# Side-chain replacements in a minibinder against fungal enoyl-CoA hydratase

Target, a fungal enoyl-CoA hydratase: MSVPKLETVVITLFKNGVAEIAFNRPKRYNALSPQSYKDWLHALKWAADTNDVKVAVLTGRGKLYTSGQELVLPDPDKKEMQRRRDTTRAVVSAMIQFPKILIGAVNGPSIGFGTTTLALCDVVYAVPEATFTTPFMKLESWVLRKRMRCL

Starting minibinder: MKYEILPKKDKKGEKFVIVLIDGEGKKYSKESILKIVKKIAKKYPDYSVVVLIYYNNKIVPIDLEN

All structures and binding outcomes here are predictions drawn from modelled interfaces, not measurements.

1. The first design had glycine in place of the binder's Lys11 and threonine in place of Glu65. Predicted affinity fell. Lys11 had hydrogen-bonded to the target backbone at Ile96, Phe98 and Pro99, whereas glycine held no lasting contact. Position 65 stayed peripheral, so the lost loop anchor was the likelier cause. The starting binder remained the current lead.

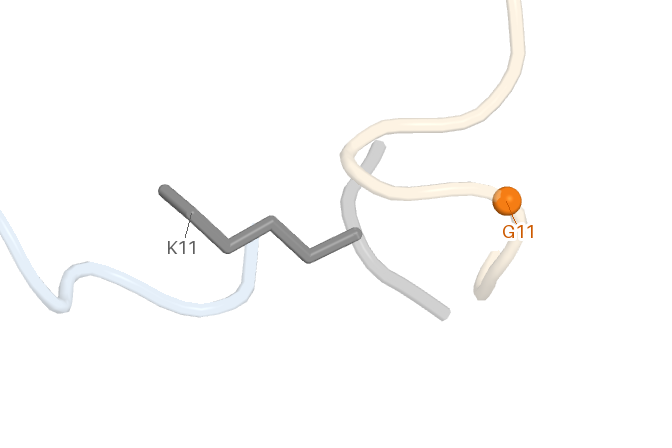
Glycine in place of Lys11, with the old binder overlaid on the new pose, old side chains gray and new ones orange; target residues, blue in close-ups, are too distant to appear. These views use one predicted model apiece and draw its polar contacts as dashes; a bond that most other predictions lack is treated as absent in the text.

2. Tyrosine replaced Leu6, isoleucine Lys8, serine Asp10 and leucine Val60. The modelled interaction was essentially unchanged, and the lead stood. Tyr6 lay against the target's Val123 and Arg149, as leucine had, while Ile8 and Ser10 met its Ile101. Lys11 lost its backbone bond to the target's Pro99, suggesting that this bond alone was dispensable.

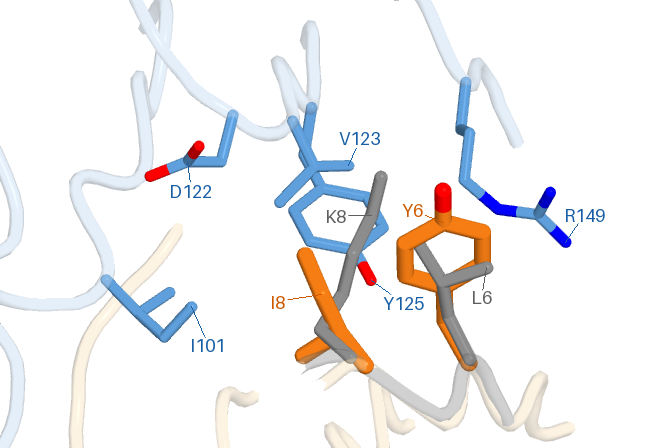
Tyrosine for Leu6 and isoleucine for Lys8, with target Ile101, Val123 and Arg149.

3. This design carried arginine in place of Lys11, leucine for Phe16, isoleucine for Val50 and glutamine for Tyr54. Predicted affinity fell sharply. Arg11 still bonded to the target backbone, but Leu16 scarcely reached the target's Lys54, Val55 and Ile101, and Gln54 only grazed its Val127, Pro128 and Leu151. The lost nonpolar packing probably outweighed Ile50's closer fit against target Val18 and Val55.

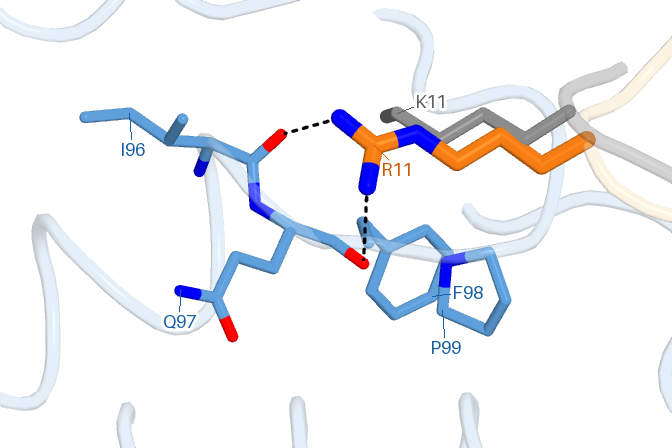
Arginine for Lys11, beside target residues Ile96 to Pro99.

4. With proline in place of Lys8 and leucine in place of Val60, the predicted effect was strongly negative. No reliable pose emerged. Leu60 had been tolerated in design 2, which cast suspicion on proline: lacking a backbone NH, it could have distorted the first strand where Lys8 had met the target's Val123.

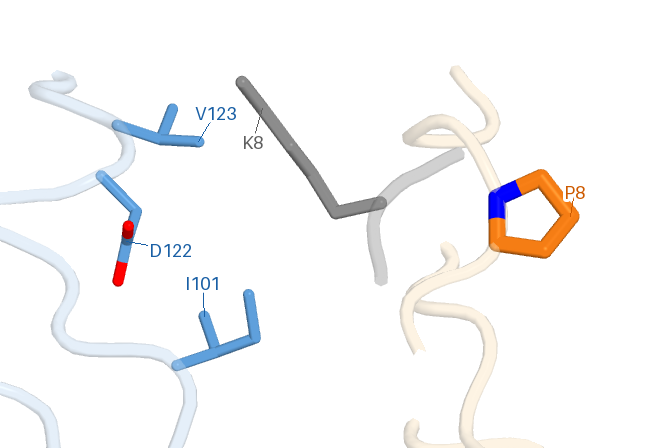
Proline for Lys8, near target Ile101, Asp122 and Val123.

5. Threonine took the place of Glu4, and phenylalanine that of Lys8. The modelled interaction got weaker. Phe8 reached the target's Ile101 and Asp122 as well as Val123, and position 4 remained marginal. The contacts did not clearly explain the decline, though they showed that broader contact need not help.

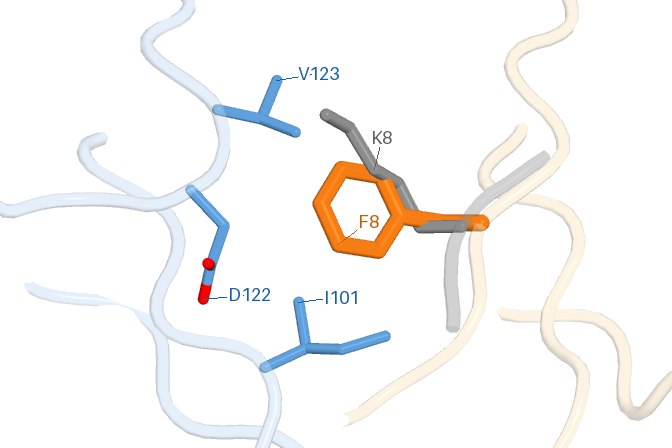
Phenylalanine for Lys8, against target Ile101, Asp122 and Val123.

6. Methionine replaced both Leu6 and Lys11, with tryptophan for Asp10 and valine for Pro61. Predicted affinity dropped steeply, and the binder could not be placed with confidence. Methionine lacks the amino group that lysine offered to the target's backbone carbonyls, and tryptophan may have crowded target Lys100 and Ile101, but neither replacement was tested alone.

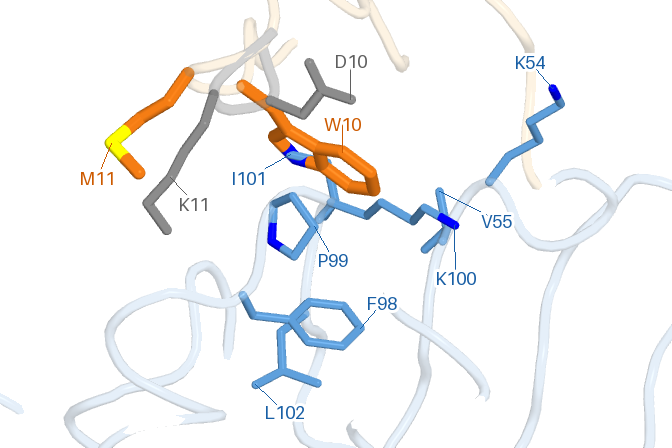
Tryptophan for Asp10 and methionine for Lys11, overlaid on the earlier pose near target Phe98 to Ile101.

7. The next design had phenylalanine in place of Leu6, tyrosine for Phe16, arginine for Tyr54 and valine for Ile59. The predicted effect was negative. Arg54 bonded to the backbone of target Ala126, and Tyr16 kept its predecessor's partners. However, Phe6 left the target's Val123 and Arg149 for Leu151, Val59 lost Val127, and binder Ile18 and Leu52 lost Tyr125. The new bond apparently could not repay the looser packing.

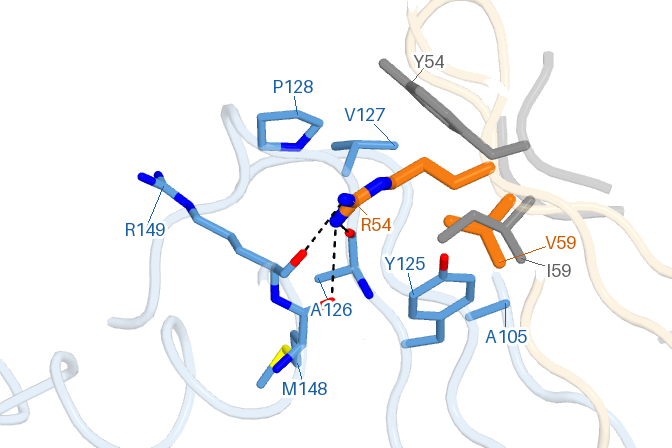
Valine for Ile59 and arginine for Tyr54, with target Ala105 and Tyr125 to Pro128.

8. Methionine was put in place of Leu20, and isoleucine in place of Pro61. Predicted affinity rose, and this design became the current lead. Met20 kept leucine's contacts with the target's Tyr125 and Leu151. Ile61, in the fourth strand, added target Val57 to Phe14, Val18 and Glu20, while the following binder loop gained contacts with target Lys15 and Asn16. Fuller packing and a backbone freed from proline's ring may explain the gain, although Met20 could have contributed.

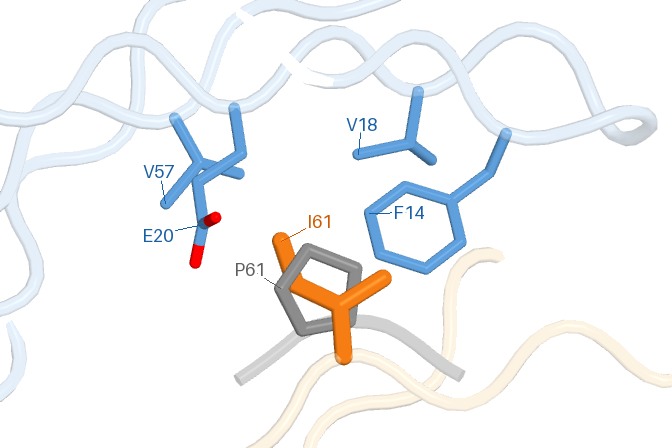
Isoleucine for Pro61, among target Phe14, Val18, Glu20 and Val57.

9. On the new lead, methionine replaced Glu4 and Lys8, phenylalanine Ile18, and lysine Glu65. The modelled interaction became much weaker. Glu4 had formed a salt bridge with the target's Arg149 in this lead, which methionine could not reproduce. Phe18 also gave up target Tyr125 for Val55 and Ile101. Either loss may have outweighed Met8's added contact with target Val123.

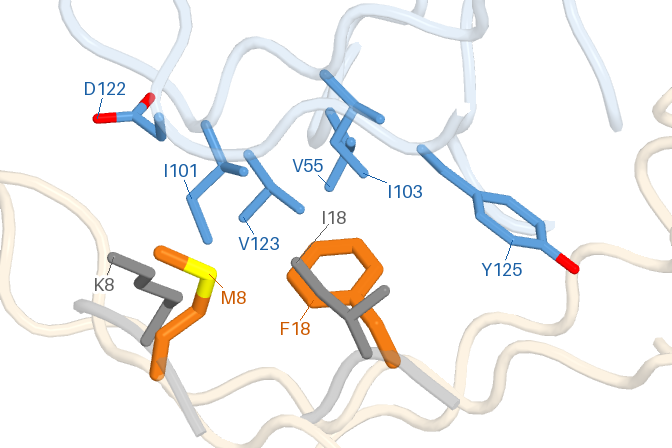
Phenylalanine for Ile18 and methionine for Lys8, with target Val55, Ile101, Ile103 and Val123.

10. Leucine stood in place of Ile18, methionine of Leu52, histidine of Ile62 and tyrosine of Asp63. Predicted affinity fell a long way. The binder shifted, with Leu18 leaving the target's Ile103 and Tyr125 for Val123 and Cys150. Asp63 had bonded to the backbone of target Lys15 and Asn16, but the bulkier tyrosine lay against Lys54 and Val55 instead. Both changes plausibly unseated the binder.

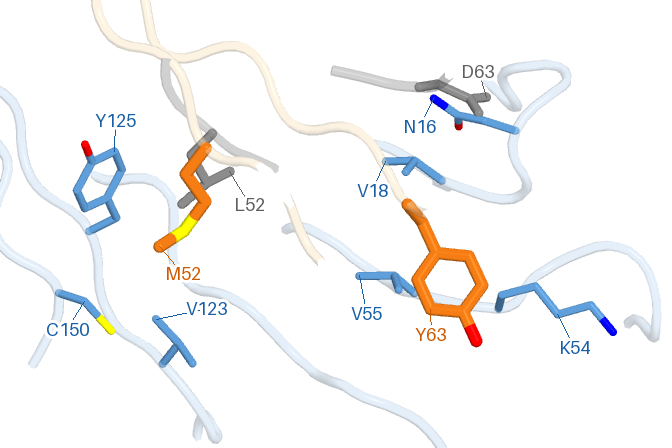
Tyrosine for Asp63 and methionine for Leu52, with the old binder overlaid on the new pose, near target Lys54, Val55, Val123 and Tyr125.

11. Arginine replaced Glu4 and Glu65, while glutamate replaced Tyr54 and Asp63. The predicted effect was severely negative, leaving no dependable pose. On the lead's geometry, Arg4 would have faced the like-charged target Arg149, and Glu54 would have brought a charge to the nonpolar patch of target Val127, Pro128 and Leu151.

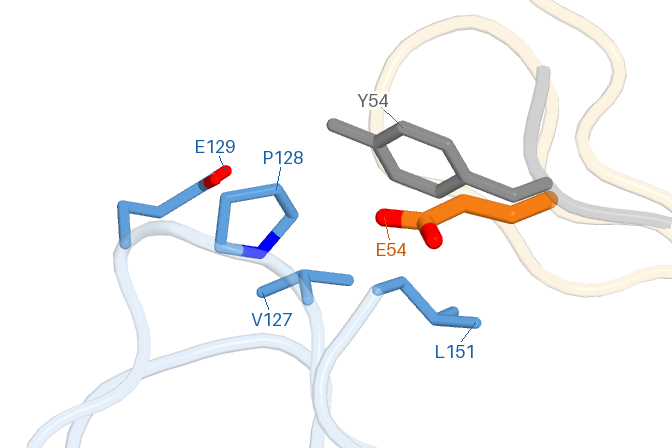
Glutamate for Tyr54, overlaid on the earlier pose beside target Val127, Pro128, Glu129 and Leu151.

12. Phenylalanine went in place of Glu4, with methionine for Leu52, lysine for Ile59 and glutamine for Asn66. Predicted affinity plunged, and the model settled on no convincing arrangement. Ile59 had nestled among the target's Ala105, Tyr125, Ala126, Val127 and Leu151, probably a costly site for a charged lysine. Phe4 also ruled out the salt bridge to target Arg149.

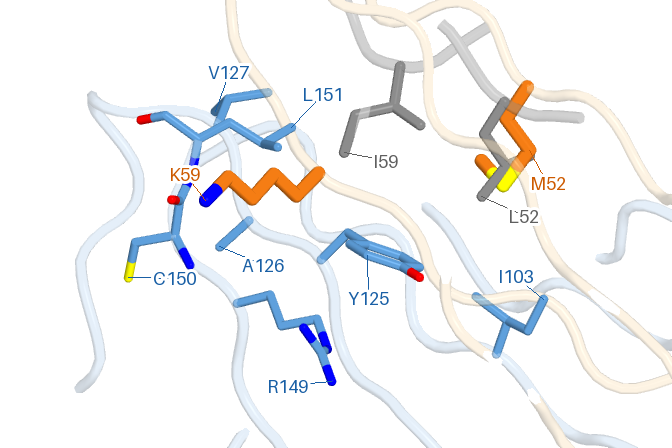
Lysine for Ile59 and methionine for Leu52, overlaid on the earlier pose near target Ile103 and Tyr125 to Val127.

13. This design had aspartate in place of Leu6, leucine for both Lys8 and Tyr54, and glycine for Asn57. The modelled interaction got stronger, and all four replacements passed into the current lead. Where Leu6 had merely packed, Asp6 formed a salt bridge with the target's Arg149 and a hydrogen bond to Tyr125. Leu8 covered target Val123 as well as Ile101, Leu54 kept tyrosine's nonpolar partners, and Gly57 stayed peripheral. Matching charge at one site and nonpolar surface at the next seemed to help, though the contributions were not separated.

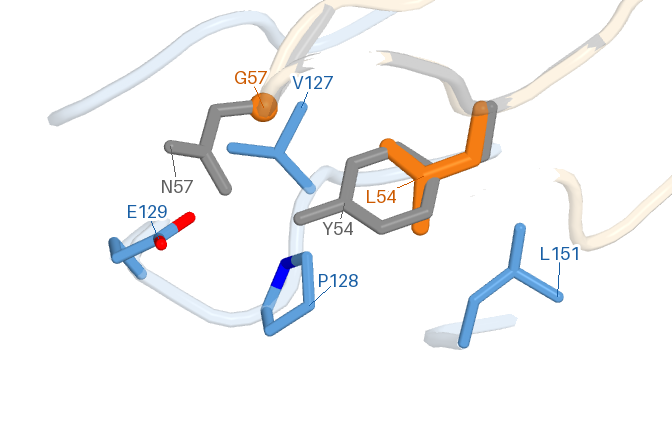
Leucine for Tyr54 and glycine for Asn57, near target Val127, Pro128, Glu129 and Leu151.

14. Glutamate replaced the lead's Asp6, leucine Lys9, isoleucine Leu54 and alanine Ile59. Predicted affinity was far lower. The longer Glu6 kept the bridge to target Arg149 but lost the bond to Tyr125. Ile54 retained only target Leu151, and Ala59 no longer reached Ala105 or Tyr125 to Val127, probably leaving that surface poorly covered.

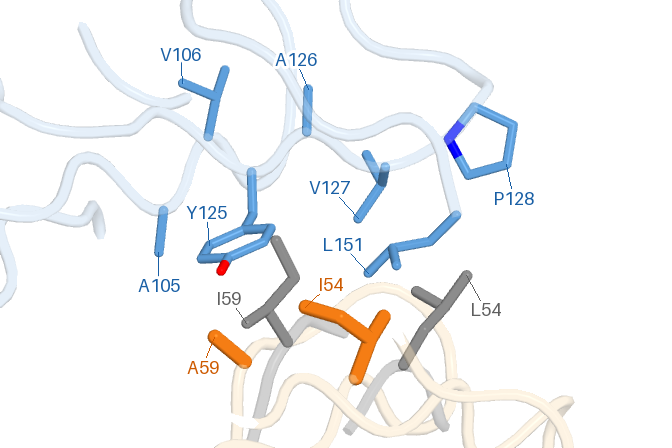
Alanine for Ile59 and isoleucine for Leu54, with target Ala105, Tyr125 to Pro128 and Leu151.

15. With leucine in place of Lys58 and glutamine in place of Asp63, the modelled interaction weakened greatly. Lys58 had only brushed the target. Gln63 still bonded to the backbone of target Lys15 but lost Asn16, and binder Glu65 came away from Lys15. The short aspartate appeared to fit this lysine-bearing loop better than a longer, neutral amide.

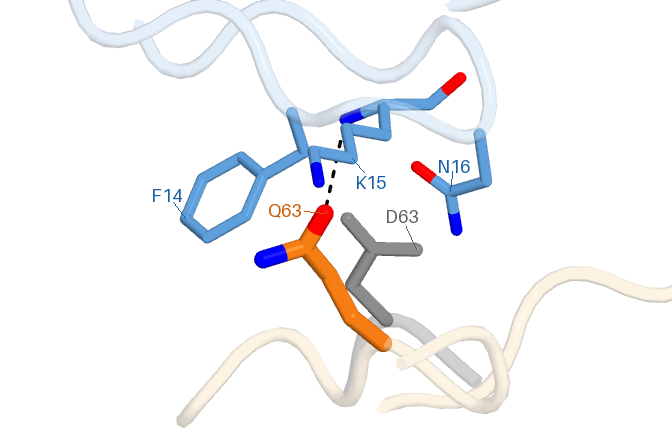
Glutamine for Asp63, beside target Phe14, Lys15 and Asn16.

16. Isoleucine replaced Glu4, asparagine Asp6, glutamine Leu52 and aspartate Glu65. The predicted effect was heavily negative. Asn6 preserved the hydrogen bond to target Tyr125 but, being neutral, lost the salt bridge to Arg149. Polar Gln52 no longer rested firmly on Tyr125, and the shorter Asp65 scarcely reached target Lys15 and Asn16. These losses probably added up.

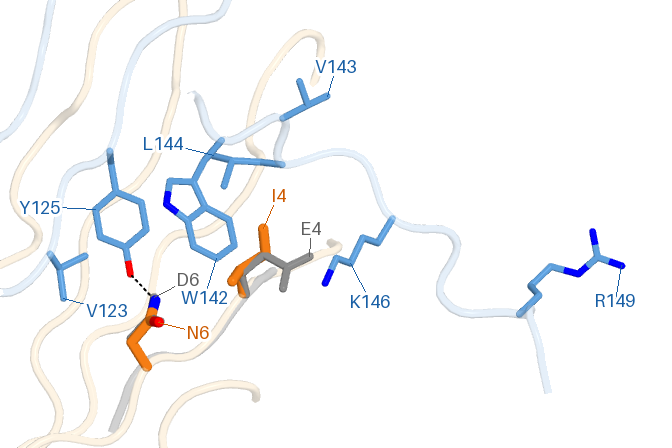
Asparagine for Asp6 and isoleucine for Glu4, near target Val123, Tyr125 and Arg149.

17. Tyrosine was placed at Glu4, arginine at Asp10, isoleucine at Leu54 and tryptophan at Asp63. Predicted affinity fell drastically, with no trustworthy pose. Arg10 would have put a positive charge beside the target's Lys100, and tryptophan could not have copied aspartate's compact fit at target Lys15 and Asn16, but the cause remained uncertain.

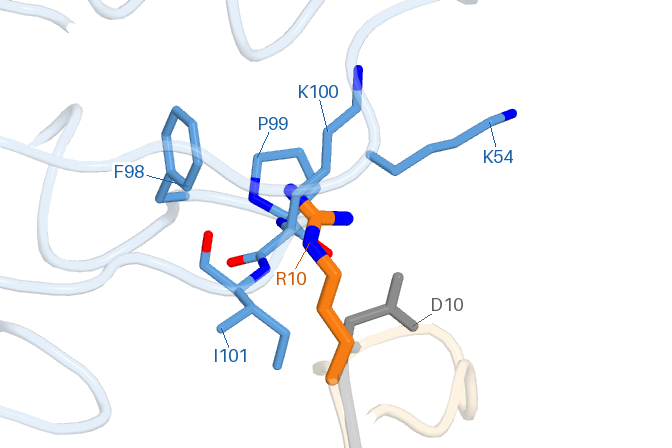
Arginine for Asp10, overlaid on the earlier pose near target Lys54, Lys100 and Ile101.

18. Tyrosine took the place of Asp6, with isoleucine for Leu8, lysine for Ile61 and aspartate for Asn66. The modelled interaction got far weaker. The binder moved, Tyr6 lost aspartate's polar links to target Tyr125 and Arg149, and Lys61 abandoned the largely nonpolar site around target Phe14, Val18 and Val57. A new salt bridge from Asp66 to target Lys15 evidently did not compensate.

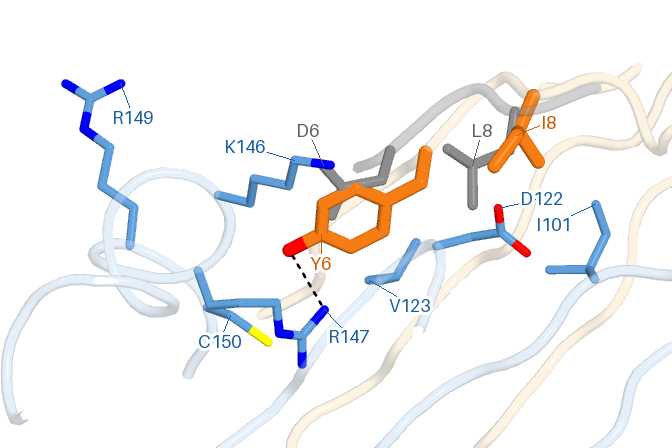
Tyrosine for Asp6 and isoleucine for Leu8, near target Ile101, Asp122, Val123 and Arg149.

19. Phenylalanine replaced Ile18, and methionine replaced Leu52. Predicted affinity fell. Met52 kept leucine's contact with the target's Tyr125, whereas Phe18 turned from Tyr125 toward Val55 and Ile101, as in design 9. Backbone bonds from binder Lys11 and Ile62 also disappeared, suggesting that the larger ring disturbed the fit.

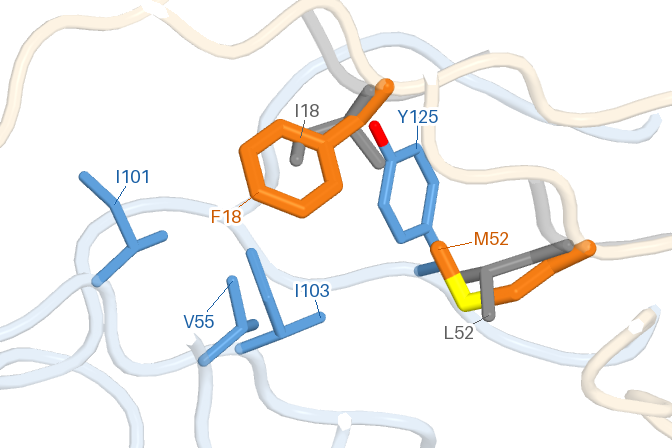
Phenylalanine for Ile18 and methionine for Leu52, with target Val55, Ile101, Ile103 and Tyr125.

Design 13 was the best overall, with a confidently modelled interface and far higher predicted affinity than the start. It combined Met20 and Ile61 with Asp6, Leu8, Leu54 and Gly57.

Final minibinder: MKYEIDPLKDKKGEKFVIVMIDGEGKKYSKESILKIVKKIAKKYPDYSVVVLILYNGKIVIIDLEN

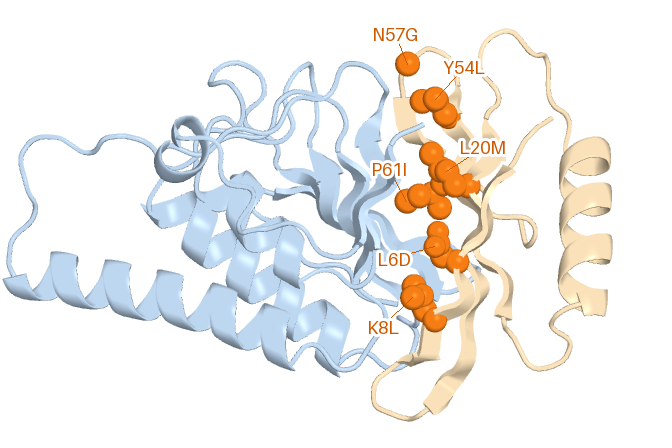
The final complex, with the target pale blue, the binder pale orange and side chains that differ from the start as orange spheres.

The predictions favored nonpolar binder strands laid across the target's strands. Ile18, Met20, Leu52 and Ile59 gathered around the target's Tyr125. Leu8 covered target Ile101 and Val123, Phe16 reached Val55 and Ile101, Leu54 met Val127, Pro128 and Leu151, and Ile61 sat against Phe14, Val18 and Val57.

Around this core, the predictions favored well-fitted polar anchors: binder Asp6 for the target's Arg149 and Tyr125, Lys11 for its backbone at Ile96 and Phe98, and Asp63 for its Lys15 and Asn16 loop.

Because replacements came in groups, the cautions are inferences. The predictions argued against proline at binder position 8, an aromatic ring at 18, shrinking 16 or 59, charges at 54, 59 or 61, polar side chains at 52, and lengthening or neutralizing the aspartates at 6 and 63.